The target is a DUF4367 domain-containing protein from Virgibacillus halodenitrificans, possibly a single domain of it.

Target sequence: MRLREVYNVKKIILSLIISVISCSTVNASTEKPPSYEDMYPEWGYTSINEALSEVEDAFNKELRLPSRVPPIIFTHYFGKFDEPRRSFHAQYVNDRTPANHYKIDVRAAEDGIDFHERQVVDTYKLKNGATANYISLSQHHIGFHALVFNKDEWQYILSVDKRVAATVTPEVLVEIANSIENG

Its site spans strands bearing K103 and F144, a loop running from L137 to G143, and nearby helices, mixing nonpolar surface with charged and hydrogen-bonding groups. The binder is a 73-residue minibinder.

Starting sequence: DEMDDDKPFIEEVLFEIEDKEDNENIVVFKSKSGLYYAFIFDKNMQSNFLIQLSKKEAEDLVEELKEWSRKNQ

Modelled complex:
């Protein structure tokens, strides 16, 4: 194991924690954590529509998102185009029910990331014939499950908190993936 | 560790591990406001997940990570 990897974790954690604290407008008399409205903008998030516009400007083509969402309640929606990595990120969160957490991550298929075979829990076939891998992003019981697939030269990663997996099953994620319109 | 002094949000780190099999780093901690979190950095996606937990969920996760660490050391 390289020391750089250990230092990277600490730097990332410190950056996140410092940003969360710095974002908070709550005065010293409260002990509540910073709100989602404070945290996500500090990480570069805006609205999903604004982020989509940035993606389409950068690639000169439309990015289509699923028209369906998981059947759980969300209170906040954020989007980000990570320009250095040329990747789109959406976060669907609930500030009263933290387990209600859904993410969409998209990048060009040519820049798609690979997951270790051990992470693959099962595979599914989409309506368009593509194979979708259902993966565990962490082998531990806390974390995310994700469905990974390519469509229209994009790689999509649809993730949910494992605590909602009984409701947002892999089949539900497949239905969400199948709701992406053809270009 | 000297970098621990730069964590004004964190009250206590309950457990920290690098899971090389899933290419991720996991920190379970209690914040100064008394809430519990798992911070997961996915090295492959270069993306982070901040997951708020109940106290019981955090304690159970720490026990799971400790057991996993013993088996995979």
């Amino acid at each position: 194991m390289r020391l750089r990897e250990v230092y990277n974790v600490k730097k990332i954690i410190l950056s996140l924690i410092i940003s969360v604290i710095s974002c908070s407008t709550v005065n010293a008399s409260t002990e509540k954590p910073p709100s989602y409205e404070d945290m996500y903008p500090e990480w570069g998030y805006t609205s999903i529509n604004e982020a989509l516009s940035e993606v389409e400007d950068a690639f000169n083509k439309e990015l289509r998102l699923p028209s369906r969402v998981p059947p759980i309640i969300f209170t906040h929606y954020f989007g980000k185009f990570d320009e250095p990595r040329r990747s789109f990120h959406a976060q669907y969160v609930n500030d009263r029910t933290p387990a209600n957490h859904y993410k969409i991550d998209v990048r060009a298929a040519e820049d798609g990331i690979d997951f270790h075979e051990r992470q693959v829990v099962d595979t599914y076939k989409l309506k368009n014939g593509a194979t979708a891998n259902y993966i565990s992003l962490s082998q531990h019981h806390i974390g995310f499950h994700a469905l990974v697939f390519n469509k229209d030269e994009w790689q999509y990663i649809l993730s949910v908190d494992k605590r909602v997996a009984a409701t947002v099953t892999p089949e539900v994620l497949v239905e969400i993936a199948n709701s992406i319109e053809n270009g | 560790d000297e970098m621990d002094d730069d964590k004004p949000f964190i009250e206590e780190v309950l457990f920290e591990i690098e899971d090389k099999e899933d290419n991720e780093n996991i920190v379970v901690f209690k914040s100064k406001s008394g809430l519990y979190y798992a911070f997961i950095f996915d090295k492959n996606m270069q993306s982070n997940f901040l997951i708020q937990l109940s106290k019981k969920e955090a304690e159970d996760l720490v026990e799971e990570l400790k057991e996993w660490s013993r088996k995979n050391q």

All complexes here are computed models, and the binding outcomes drawn from them are predictions, not measurements. Each mutant carries one or more swaps in the binder and is compared with its parent, the best design so far.

L65->F is expected to hurt binding. In the binder's second helix, either side chain rests against target H140, but with phenylalanine, binder D19 and W68 lose their hydrogen bonds to target Q139. The larger ring may disturb the fit around this loop, and leucine stays.

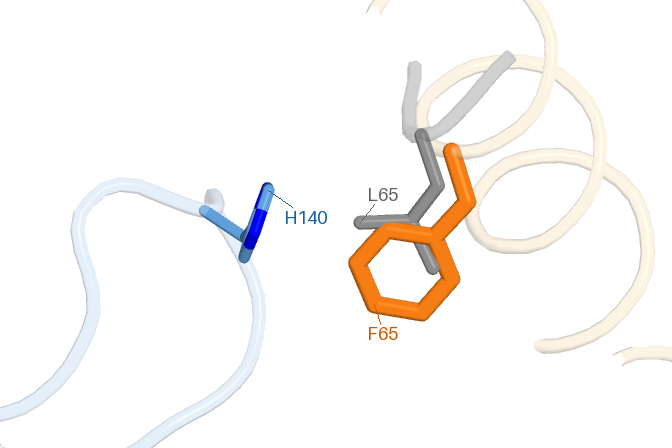
L65->F beside target H140, with the old side chain gray, the new one orange and target residues blue. Throughout, dashed lines are the polar contacts of just the one model drawn; some don't hold up in repeat predictions, and the text doesn't count them.

F49->E/L53->D is predicted to be harmful. F49, in the binder's fourth strand, lies against target K103, L137 and F144, while L53, in the following loop, touches target I142. The mutant cannot be placed reliably, so its contacts are unknown, though charges are generally costly to bury against nonpolar groups.

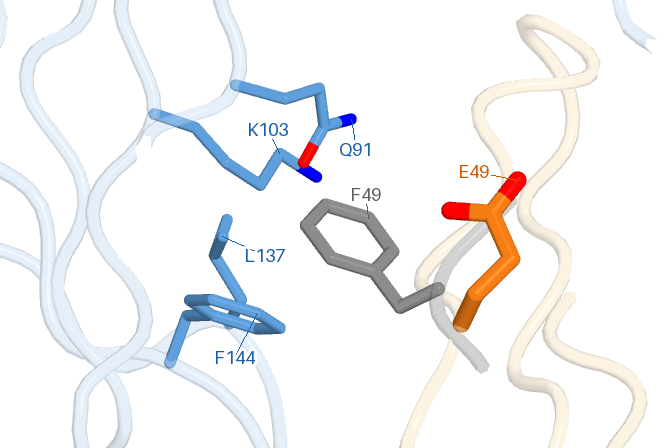
F49->E with target Q91, K103, L137 and F144.

F49->I/L61->Y is predicted to boost binding greatly. Isoleucine keeps target K103 and F144 but loses L137. In the second helix, tyrosine retains target I142 and trades H141 for H140, whose ring may suit an aromatic partner. Binder N48 also gains a backbone hydrogen bond to target Q91. Neither swap can take sole credit, and both are carried forward.

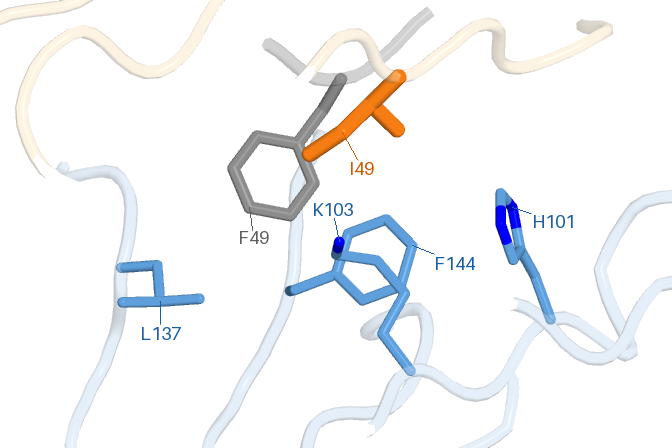
F49->I with target H101, K103, L137 and F144.

L53->Y is expected to hurt badly. The loop residue leaves target I142 for R163, the binder shifts, and hydrogen bonds to target S138 and Q139 disappear. The space beside I142 probably fits leucine better than a bulky ring.

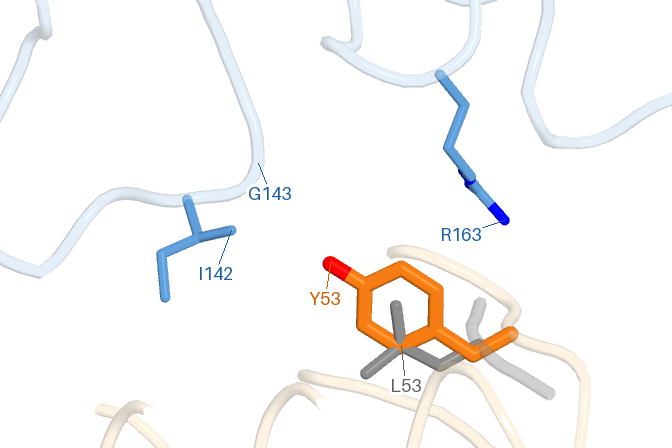
L53->Y near target I142, G143 and R163.

K32->L is predicted to be harmless, with no clear benefit. This binder loop lysine only grazes target E31, and leucine finds no lasting partner, consistent with a position at the margin of the interface. The swap is not kept.

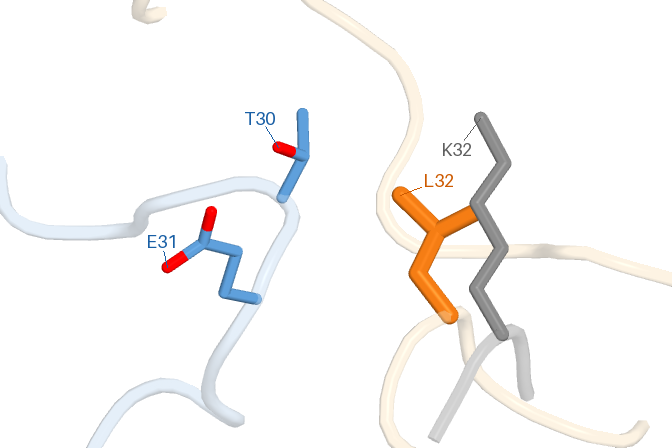
K32->L near target T30 and E31.

D5->L/I49->F is expected to help. Restoring phenylalanine recovers the contact with target L137, while position 5, in the first helix, has no stable contact before or after. The binder settles differently, with its E2 and K7 hydrogen bonding to target W43 and E42, respectively. The two contributions cannot be separated, and this mutant becomes the best design so far.

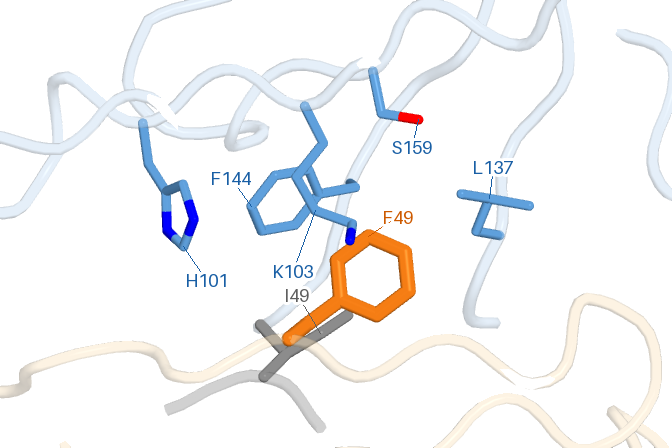
I49->F with target H101, K103, L137, F144 and S159.

F9->Y/E21->I is predicted to diminish binding. In the first helix, F9 meets target M39, E42 and W43, whereas tyrosine keeps only M39. At loop position 21, isoleucine preserves the backbone hydrogen bond to target R118 but lacks the polar side chain to bond with Q139. Either loss could matter.

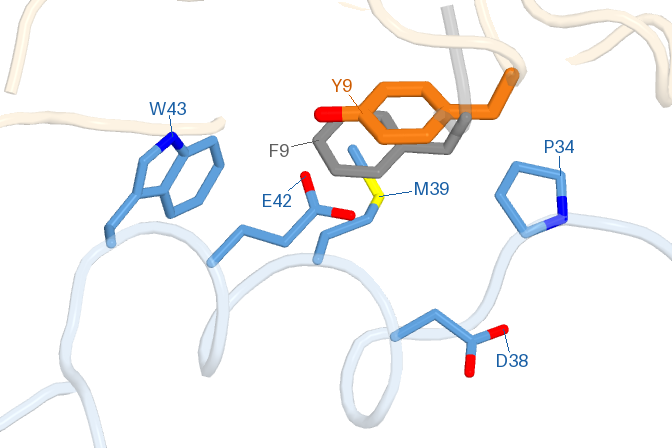
F9->Y with target P34, D38, M39, E42 and W43.

F39->Y/L53->E is predicted to be very harmful. Either ring at position 39, in the third strand, touches target W43, but glutamate at 53 loses target I142 and the binder moves. This fits a preference for leucine at 53, although the added hydroxyl at 39 may share the blame.

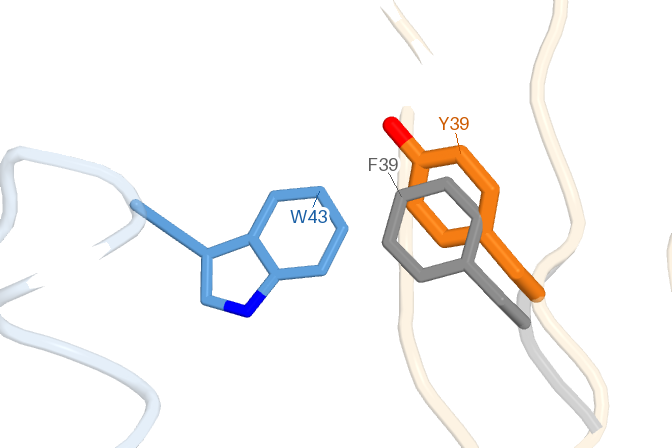
F39->Y beside target W43, with the old binder superimposed on the new pose.

F9->Y alone is expected to hurt. Tyrosine holds target M39 but exchanges E42 and W43 for P34, and binder E2 and K7 lose their hydrogen bonds to that target helix. A single hydroxyl seems enough to unsettle this patch, perhaps because it is hard to bury.

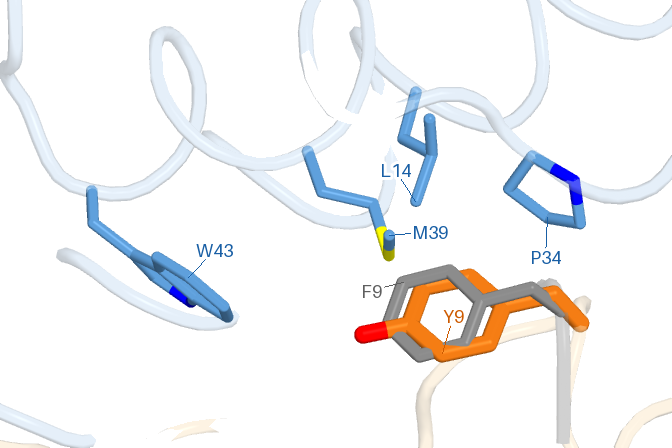
F9->Y with target L14, P34, M39 and W43, the old binder overlaid on the new pose.

N44->I is predicted to diminish binding. Both side chains in this binder loop touch target I113, but only asparagine hydrogen bonds to the backbone of target D114. Extra hydrophobic surface apparently does not repay the loss of that bond.

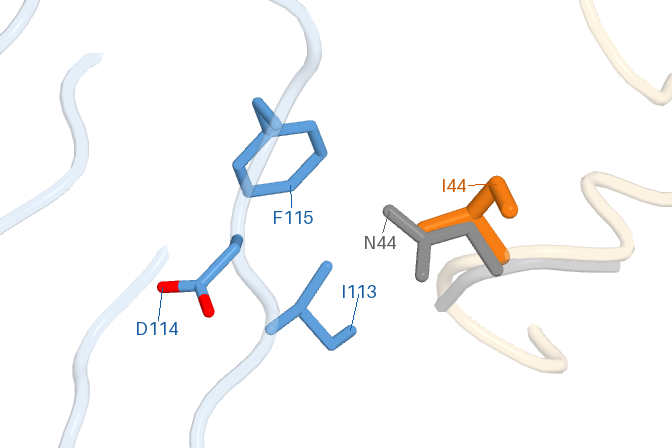
N44->I beside target I113, D114 and F115.

F9->I/S47->D is predicted to be harmful. The binder shifts, and residue 9 leaves target M39, E42 and W43 for V20. In the fourth strand, serine hydrogen bonds to both target K103 and D105. Aspartate forms a salt bridge with the lysine but sits close to the negative D105, so repulsion may offset the gain. Either swap could be responsible.

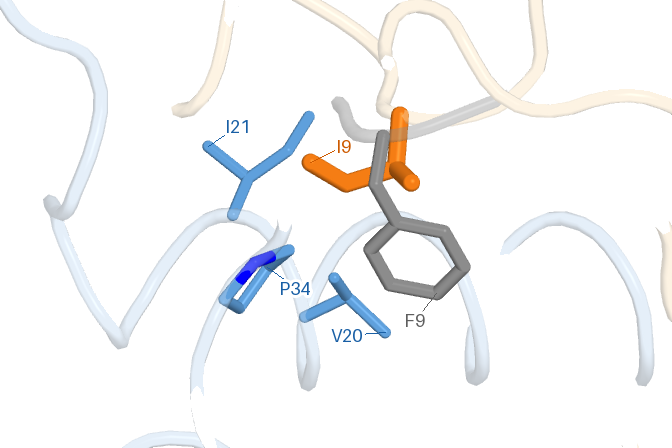
F9->I with target V20, I21 and P34, the old binder overlaid on the new pose.

D22->Q/F39->K is expected to hurt severely. Neutral glutamine in the binder loop still touches target Q139 but gives up the salt bridge to R118 and the hydrogen bond to the Q139 backbone. Lysine at 39 stays against target W43, yet puts a charge where an aromatic ring was. Both changes plausibly carry a cost.

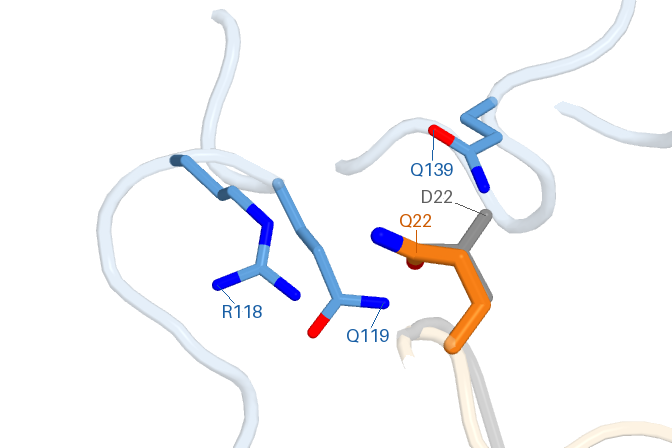
D22->Q with target R118, Q119 and Q139, the old binder superimposed on the new pose.

F9->Y/F49->Y is predicted to diminish binding. Tyrosine at 49 keeps target K103, L137 and F144, while tyrosine at 9 again loses target E42 and W43. Since F9->Y is unfavorable by itself, this mutant says little about the hydroxyl at 49.

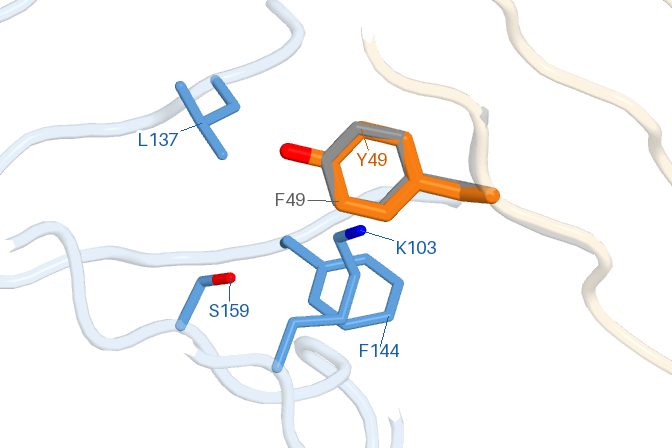
F49->Y with target K103, L137, F144 and S159, the old binder overlaid on the new pose.

L50->Y/Q52->M is predicted to be very harmful. In the fourth strand, L50 nestles among target Y36, M39, Y40 and W43; tyrosine retains only M39 and W43, and the binder shifts. Methionine at 52 preserves the contact with target P98 and the backbone bond to R163, but loses glutamine's hydrogen bond to Y36. Crowding and the missing polar bond may both contribute.

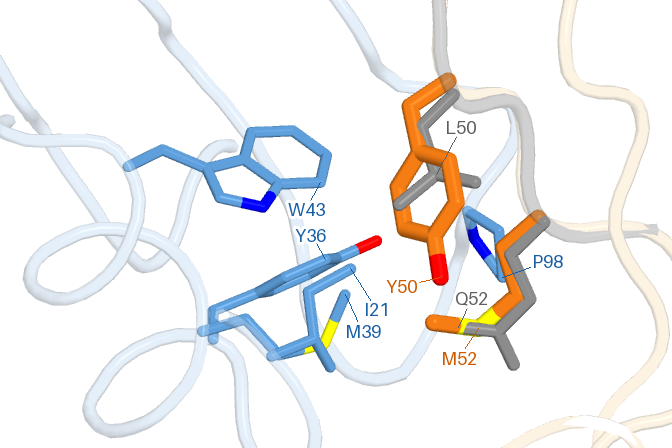
L50->Y/Q52->M with target I21, Y36, M39, W43 and P98, the old binder superimposed on the new pose.

D6->V is expected to help. Aspartate in the first helix has no lasting partner, whereas valine lies against target W43. Binder L5 now joins it there, and binder E2 moves its salt bridge from target K80 to R85. A nonpolar helix face probably covers the tryptophan better, and the swap is kept.

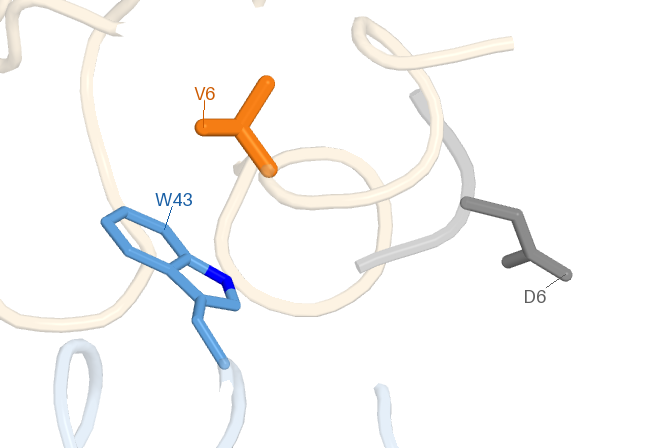
D6->V beside target W43.

This last mutant is the best design overall. It differs from the start by D5->L/D6->V/L61->Y and is predicted to bind far better, with a confidently modeled interface.

Final sequence: DEMDLVKPFIEEVLFEIEDKEDNENIVVFKSKSGLYYAFIFDKNMQSNFLIQLSKKEAEDYVEELKEWSRKNQ

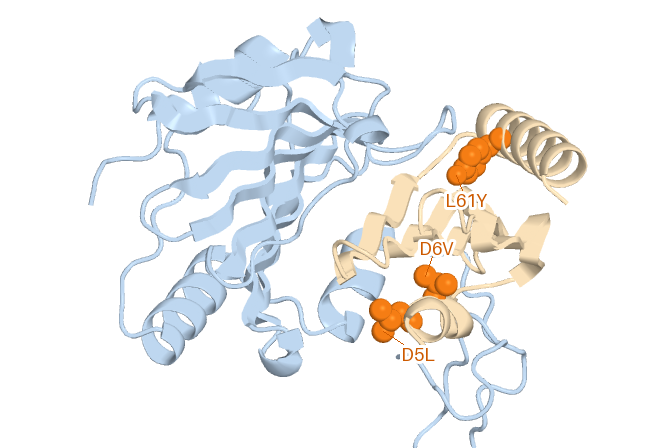
The final complex, with the target pale blue, the binder pale orange and side chains that differ from the start as orange spheres.

Against this target, the predictions favor a binder strand that makes backbone hydrogen bonds to target H101, K103 and R163 and offers well-fitted nonpolar side chains. Binder F49 and I51 cover target F144, L50 fills the cluster around target Y40, and L53 meets target I142. Nonpolar binder residues at 5, 6, 9 and 39 cover target M39 and W43, while binder Y61, L65 and W68 gather around target H140.

The favored polar residues each have specific partners: binder D22 with target R118, N44 with the target D114 backbone, and neutral S47 with target K103 and D105. Single swaps argue against tyrosine at binder positions 9 and 53, phenylalanine at 65 and isoleucine at 44. With less certainty, paired swaps argue against charges at 39, 47, 49 and 53, a bulky ring at 50, and removing the charge at 22.